# Substitutions in a nanobody against an Mrr-like domain

The starting design is a 113-residue nanobody (VHH) that sits against a largely helical surface of its target, a restriction system protein Mrr-like N-terminal domain-containing protein from Viridibacillus.

Target sequence: MSNVNVVTPEVGLPERKIITNRLFEFLYLKERQVPIQDVYTAMANVFQLTTAQQKLTLKSGASLFENEVRNAHTELKKKEYTTSTAKRGFWSISEKGKKVYLHSRLKKFN

Starting nanobody: QVQLQESGGGLVQAGGSLRLSCAASGNRRSFPIMGWYRQAPGKEREFVAAIDYTGIIEYADSVKGRFTISRDNAKNTVYLQMNSLKPEDTAVYYCASILSGYWGQGTQVTVSS

Predicted structure:
């Protein structure tokens, strides 16, 4: 049984950095607050996870993928890219997050 | 298929004004970030201004205070109001859909001294 904090491509899930980037984009495009359960579903679809990948669990029995999505959100929240004022059970991009996302896309666009 | 059509370019004296328009066709929800870029002969294309669907705006330093970007979501159209034009603003101006990567054909702006 793997440690909860050791997730690699060898176990068939995307790297945390990739999940964080796609989560940031998803929340940017929604603008409105999104139920966390809907975020899990959307991210699983984005990565085209198989049923087997979605059934991977931590020792506690919790979903490994959902745990990785929560960790990705924590990274965004620490940078203030998601708001702390969202309704319980919801995630939402912040005004700072919107500006950061826009700047990053303008910088890459040629 | 997405198309971006610019209009409003032309010849104007230094100190004058022009208003560029960019009409986007196709799926209107496909244009969350729209922008203007310009390219003078022999130079690289450079960023001018961008606006996203929430109304956040960015300008290049060289145009701040003189140019204003806006959008009309109902018409799926982005505008660039260019005031206090200088000969250095002479370029082909391109509308761009930044997330989808589409470019318009460009419209010539020529500022005479």
């Amino acid at each position: 049984m793997s440690n909860v904090n050791v997730v690699t491509p060898e176990v068939g899930l995307p790297e945390r950095k990739i999940i964080t980037n796609r989560l940031f984009e998803f929340l940017y495009l929604k603008e409105r607050q999104v139920p966390i359960q809907d975020v899990y579903t959307a991210m699983a679809n984005v990565f085209q996870l198989t049923t087997a990948q979605q059934k991977l669990t931590l020792k506690s029995g919790a979903s490994l993928f959902e745990n990785e999505v929560r960790n990705a959100h924590t990274e965004l929240k620490k940078k203030e890219y998601t708001t702390s004022t969202a309704k319980r059970g919801f995630w939402s991009i912040s005004e700072k997050g919107k500006k950061v996302y826009l700047h990053s896309r303008l910088k890459k666009f040629n | 298929q997405v198309q971006l059509q610019e209009s409003g370019g032309g010849l104007v004296q230094a100190g004058g004004s022009l208003r560029l328009s960019c009409a986007a066709s196709g799926n209107r929800r496909s244009f969350p970030i729209m922008g203007w870029y310009r390219q003078a002969p022999g130079k690289e294309r450079e960023f001018v201004a961008a606006i996203d669907y929430t109304g956040i705006i960015e300008y290049a330093d060289s145009v701040k205070g003189r140019f204003t970007i806006s959008r009309d979501n109902a018409k799926n159209t982005v505008y660039l109001q260019m005031n206090s034009l200088k000969p250095e603003d002479t370029a082909v101006y391109y509308c761009a859909s930044i997330l989808s990567g589409y470019w318009g054909q460009g419209t010539q702006v020529t500022v005479s001294s």

All structures and binding changes here are computed predictions, not laboratory measurements. Numbering runs sequentially along each chain, without an antibody scheme.

The binder's CDR1 loop rests on target Y28, L29, L102 and R105. CDR2 reaches from target Y28 and E31 to a helix bearing K98, K99, L102, H103 and L106. CDR3 lies on target R105, L106 and F109, while framework residues help cover the last two.

Each round makes substitutions in the baseline, the best design so far, and is compared with it.

## Round 1: P32V + Y53R + S100G

Q: What does P32V + Y53R + S100G do to the predicted strength of the complex?

A: Strengthens it, and this becomes the baseline. In CDR1, V32 keeps proline's contact with target L29 and adds Y28. In CDR2, R53 trades tyrosine's packing and hydrogen bonds to the target backbone for a salt bridge with target E31. CDR3 position 100 has no lasting contact either way. Extra packing and charge pairing may both help, but neither is isolated here.

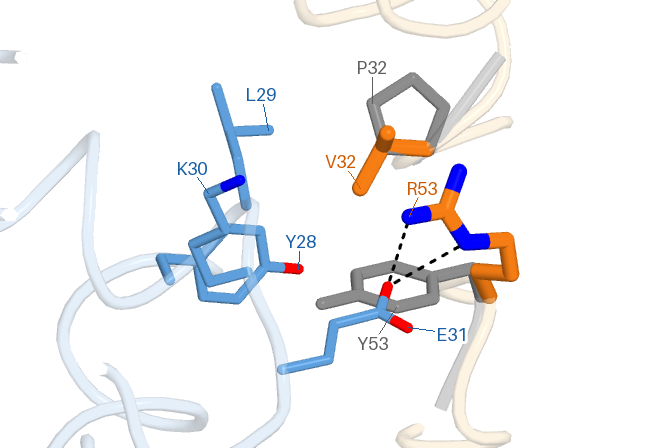
Y53R and P32V beside target Y28, L29 and E31, with old side chains gray, new ones orange and target residues blue. These views use one predicted model apiece and draw its polar contacts as dashes; the description keeps to bonds found in a majority of the models.

## Round 2: R53Q

Q: What does R53Q do to predicted affinity for the target?

A: Leaves it about the same, so R53 stays. Glutamine replaces the salt bridge to target E31 with a hydrogen bond and packing. A neutral polar partner apparently serves this acid as well as a charged one.

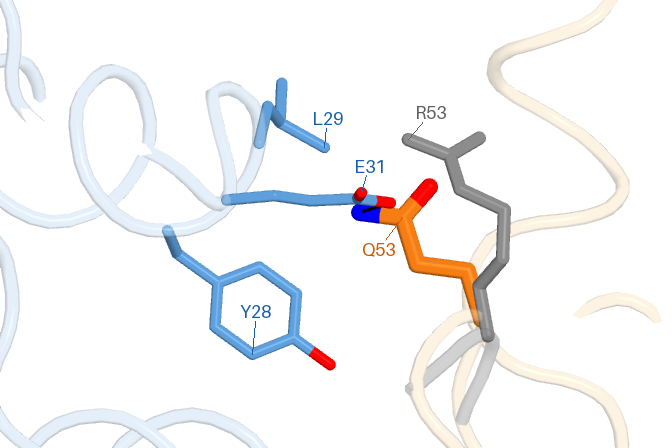
R53Q beside target Y28, L29 and E31.

## Round 3: D52E

Q: Is the D52E variant predicted to bind more tightly than the baseline?

A: No; predicted binding is much weaker. In CDR2, D52 hydrogen-bonds to target Y28, which glutamate only grazes. Binder T54 also loses target E31. With the charge unchanged, the extra methylene probably misplaces the carboxylate.

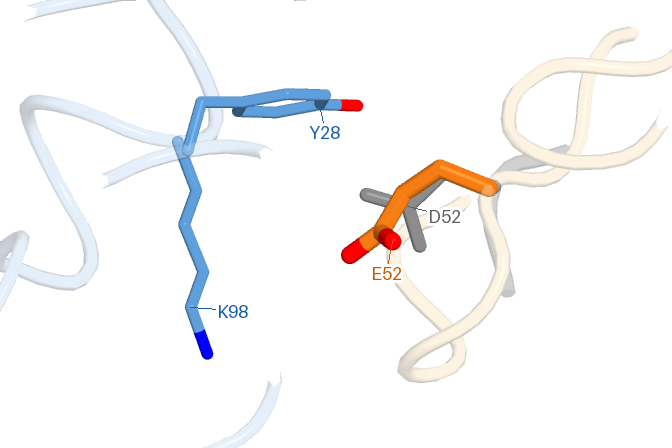
D52E beside target Y28 and K98.

## Round 4: R29Y + E58A

Q: Is R29Y + E58A expected to make a weaker binder?

A: Not weaker; stronger, in fact, and both substitutions join the baseline. In CDR1, R29 forms a salt bridge with target E25 but lies near the like charge of target R105; tyrosine instead packs against target L29. In CDR2, A58 gives up glutamate's hydrogen bond to target H103 and only brushes L102 and L106. Relief of repulsion may contribute, though the credit cannot be divided.

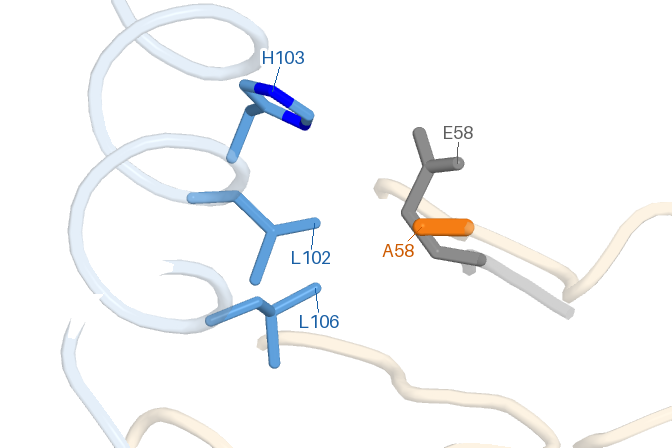
E58A beside target L102, H103 and L106.

## Round 5: I33V + L99W

Q: Up, down or flat: predicted binding after I33V + L99W?

A: Sharply down. In CDR1, V33 keeps target Y28 and L102 but no longer reaches R105. In CDR3, W99 retains leucine's contact with target R105, adding a backbone hydrogen bond there and packing on L29. However, binder Y29, V32 and I98 lose target L29, Y28 and R105, respectively. The bulky ring may displace its neighbors, or the shorter valine may leave a gap.

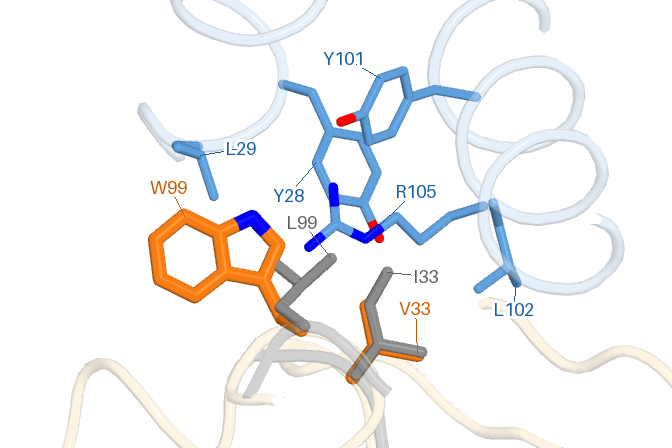
L99W and I33V beside target Y28, L29, L102 and R105.

## Round 6: L99I + G101P

Q: How is L99I + G101P expected to compare with the baseline?

A: It probably underperforms by a wide margin. I99 only skims target R105, where leucine packs, although P101 settles against target F109 more closely than glycine. Binder Y29 and D52 lose their packing on target L29 and Y28. Both substitutions restrict backbone freedom, which may distort CDR3.

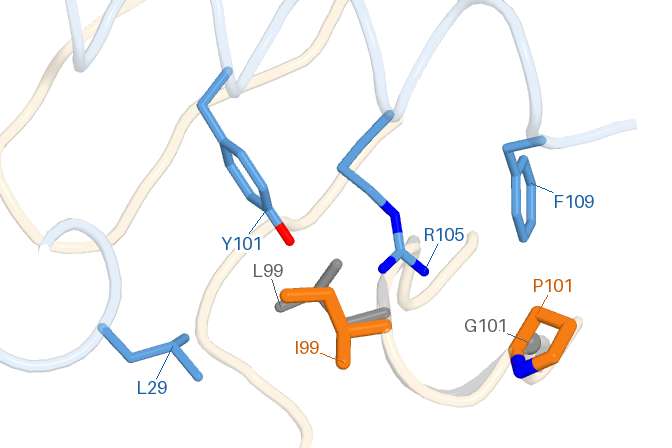
L99I and G101P beside target L29, R105 and F109.

## Round 7: Y29F + D52A + A58M

Q: What does Y29F + D52A + A58M do to the modelled strength of the complex?

A: Weakens it. F29 still rests on target L29, and M58 gains packing on target H103 and L106, but A52 cannot hydrogen-bond to target Y28. Binder I33 and L99 pick up target Y101, while V32, I33 and R53 lose packing elsewhere. Removing the aspartate is a plausible cause, though it is not isolated.

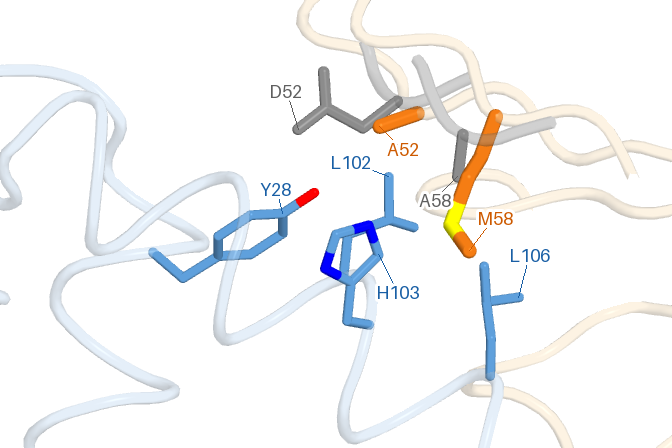
A58M and D52A beside target Y28, H103 and L106.

## Round 8: I56V

Q: What does I56V do to computed affinity?

A: Leaves it essentially alone, and I56 stays. Either CDR2 side chain packs against target K98, K99 and L102. Lysine's long carbon stem offers a nonpolar surface, which valine seems large enough to cover.

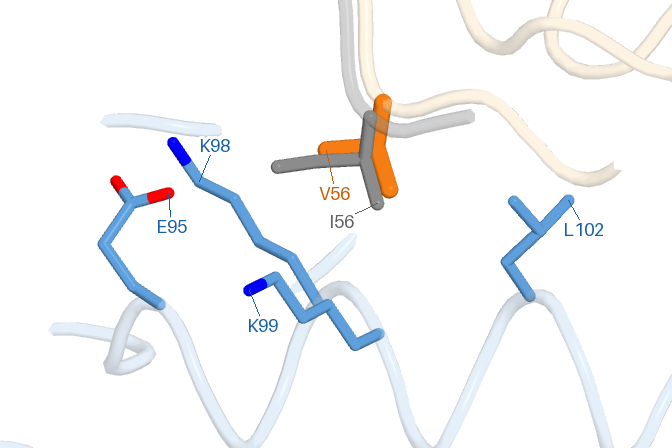
I56V beside target K98, K99 and L102.

## Round 9: I98L

Q: Is the I98L variant expected to bind more tightly than the baseline?

A: No; it is predicted to bind more weakly. In CDR3, I98 spans target R105, L106 and F109, while leucine here holds only the last two. Binder I56 loses target K98, and I33 gains target Y101. The two isomers have equal size, so branching probably matters.

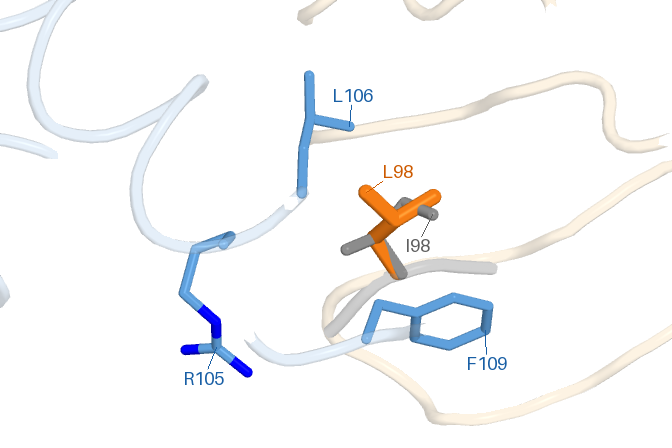
I98L beside target R105, L106 and F109.

## Round 10: I56Y + I98L + L99I

Q: Does I56Y + I98L + L99I make a weaker binder in the prediction?

A: Yes, much weaker. Y56 trades target L102 for packing and a hydrogen bond with E95. L98 and I99 both make backbone hydrogen bonds to target R105, but position 99 loses its packing there. Binder V32 loses target Y28 as I33 gains Y101. L98 keeps its R105 packing this time, so losing that contact may not be leucine's whole problem.

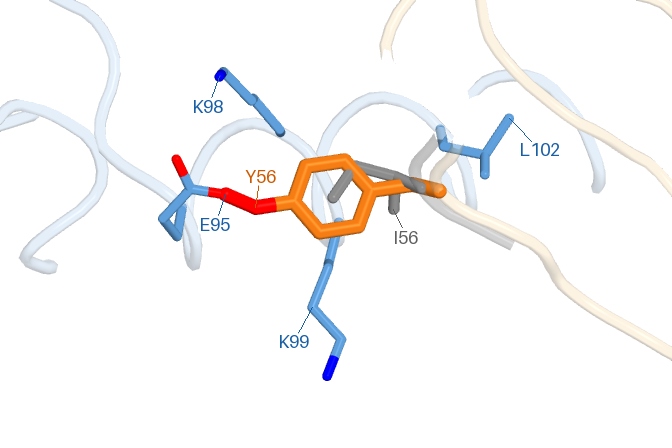
I56Y beside target E95, K98, K99 and L102.

## Round 11: F31L

Q: Up, down or flat: modelled binding after F31L?

A: Up, and L31 joins the baseline. Neither side chain at this CDR1 position holds a steady contact with the target, though nearby I33 gains target Y101. That contact also appears in losing variants, so it does not explain the result alone. The loop may simply settle better.

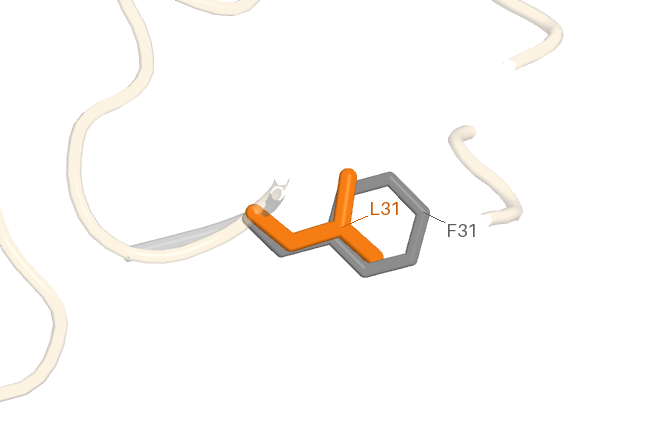
F31L, with no target residue close enough to be drawn.

## Round 12: L99E

Q: How does L99E compare with the baseline in predicted binding?

A: It probably falls far short. Glutamate keeps the packing on target R105 and adds a salt bridge, while binder I33 loses target Y101. The contacts hardly explain so large a drop. Pulling a charge away from water may cost more than the pairing returns.

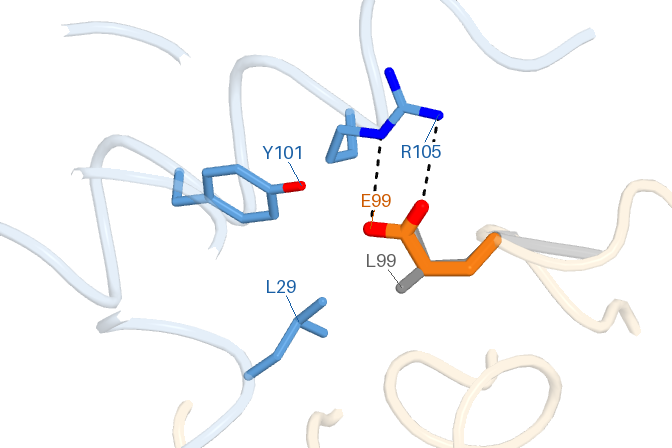
L99E beside target L29, Y101 and R105.

## Round 13: D52N

Q: What does D52N do to the computed strength of the complex?

A: Weakens it greatly. Asparagine preserves both the hydrogen bond and packing with target Y28, and binder Y29 gains a hydrogen bond to target E25. Yet binder V32, I33 and I56 lose target Y28, Y101 and K99, respectively. Taken with D52E, this suggests that the position needs both aspartate's charge and its short reach.

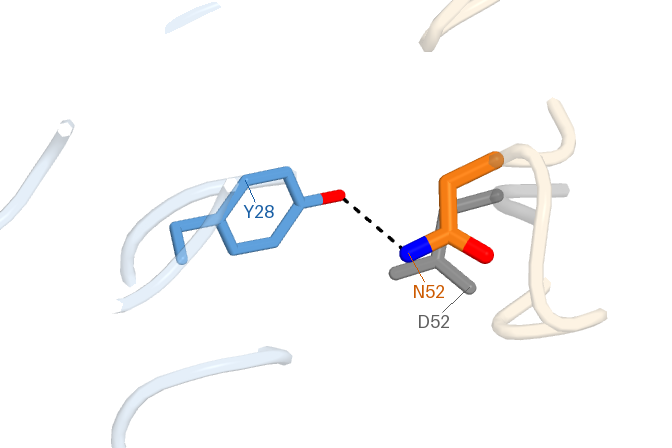
D52N beside target Y28.

## Round 14: I56G + A96F + I98L

Q: What does I56G + A96F + I98L do to predicted affinity?

A: Reduces it greatly. Lacking a side chain, G56 leaves target K98 and K99 uncovered. In CDR3, F96 adds target L106 to alanine's F109 contact, and L98 keeps isoleucine's partners. Binder V32 loses target Y28, and I33 loses Y101 and R105. Lost packing, crowding and the already unfavorable L98 could each contribute.

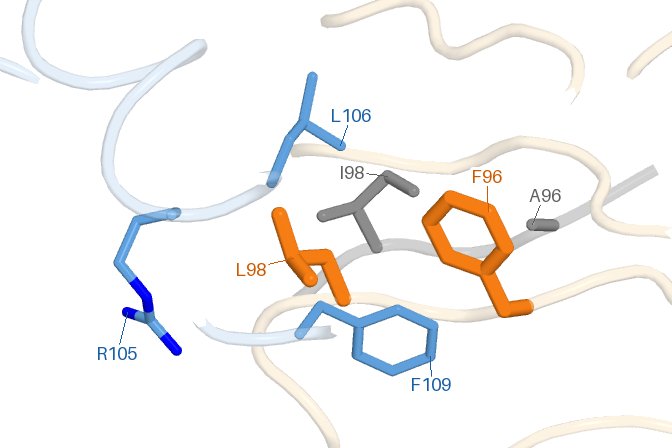
I98L and A96F beside target R105, L106 and F109.

## Round 15: I57T

Q: Is the I57T variant predicted to bind more tightly than the baseline?

A: No, predicted binding is essentially unchanged, and I57 stays. Both CDR2 side chains only brush target L102, which probably explains why a polar group is tolerated.

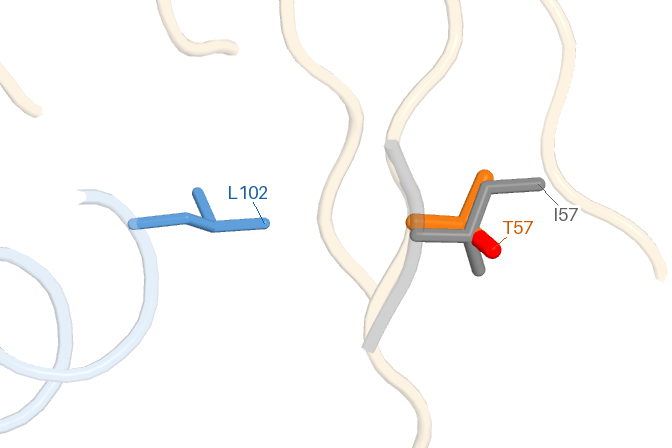
I57T beside target L102.

## Round 16: I33V + I56D

Q: Is I33V + I56D predicted to make a weaker binder?

A: Yes, far weaker. V33 loses target Y101 and R105. D56 forms a salt bridge with target K98 but loses K99 and sits near the like charge of E95. Binder V32 loses target Y28, while framework Y37 gains N110. Reduced packing and repulsion are both plausible causes.

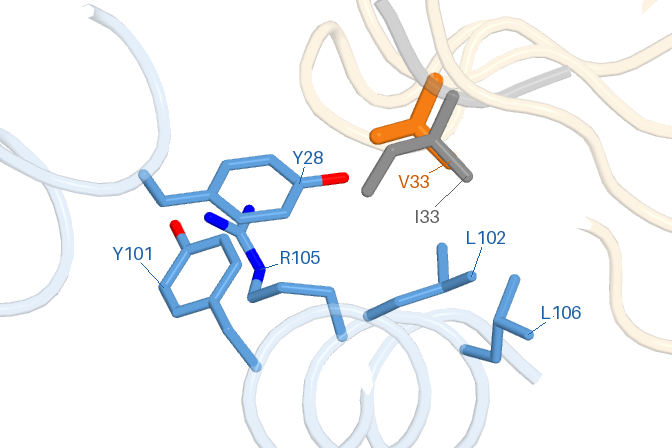
I33V beside target Y28, Y101, L102 and R105.

## Round 17: R53L + A58V + I98V

Q: Up, down or flat: expected binding after R53L + A58V + I98V?

A: Down. L53 cannot pair with target E31 and has no lasting contact. V58 adds target L102 and L106 to H103, and V98 keeps isoleucine's partners. Binder Y29 gains a hydrogen bond to target E25, while I33 loses Y101. Leaving E31 without its polar partner may matter, but the cause is not isolated.

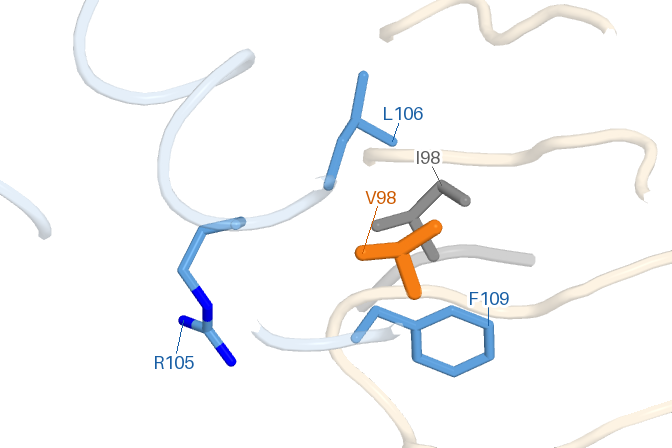
I98V beside target R105, L106 and F109.

## Round 18: S97L + I98F + Y102M

Q: How is S97L + I98F + Y102M expected to fare against the baseline?

A: It probably underperforms. CDR3 positions 97 and 102 only graze target F109, before and after. F98 keeps target L106 and F109 but loses R105, and binder I33 loses target Y101. A flat ring may fit less well than isoleucine, though the other substitutions could share the blame.

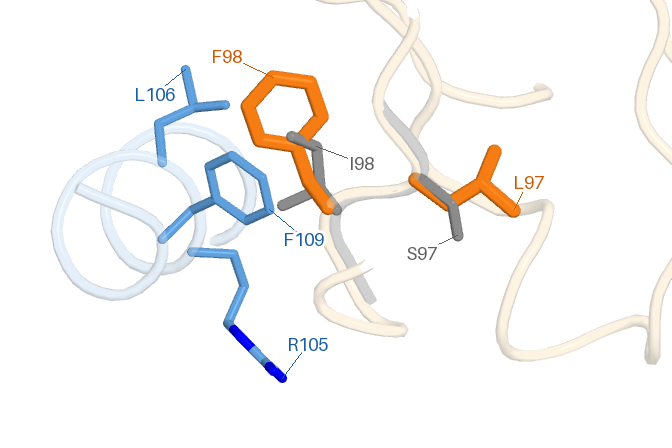
I98F and S97L beside target R105, L106 and F109.

## The resulting design

The best design comes from round 11 and carries R29Y + F31L + P32V + Y53R + E58A + S100G. It is predicted to bind far better than the start, with a confidently modelled interface.

Final nanobody: QVQLQESGGGLVQAGGSLRLSCAASGNRYSLVIMGWYRQAPGKEREFVAAIDRTGIIAYADSVKGRFTISRDNAKNTVYLQMNSLKPEDTAVYYCASILGGYWGQGTQVTVSS

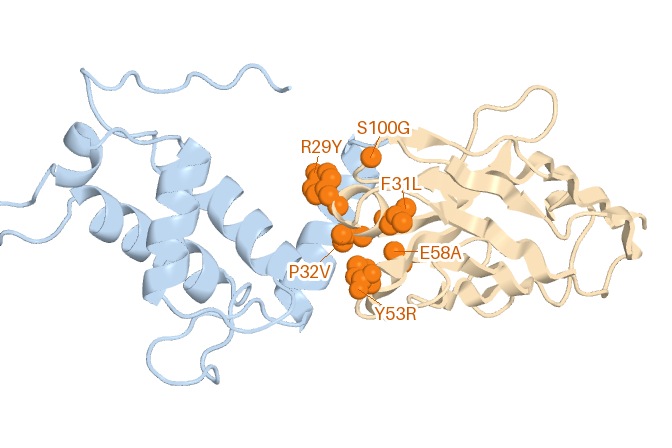
The final complex, with the target pale blue, the binder pale orange and side chains that differ from the start as orange spheres.

## What this target wants from a binder

The predictions favor broad nonpolar packing with a few well-placed polar groups. Binder Y29 and V32 cover target L29, and I33 spans target Y28, Y101, L102 and R105. Binder I98 and L99 lie on target R105, with I98 also reaching L106 and F109. Binder F47 and A50 help cover L106, and Y37, A96 and W103 meet F109.

On the binder, the clearest preferences are aspartate at 52, facing target Y28, and isoleucine over leucine at 98. Every variant altering I33 or L99 also fares much worse, though only L99E is tested alone. Position 53 accepts arginine or glutamine opposite target E31, and 56 accepts isoleucine or valine against the lysine stems. Leucine is favored over phenylalanine at 31, and alanine suffices at 58.

The predictions argue against lengthening or neutralizing D52, and against placing an acid at 99 merely because an arginine is near. A new salt bridge or hydrogen bond is no sure gain on this surface, particularly when neighboring residues lose their packing.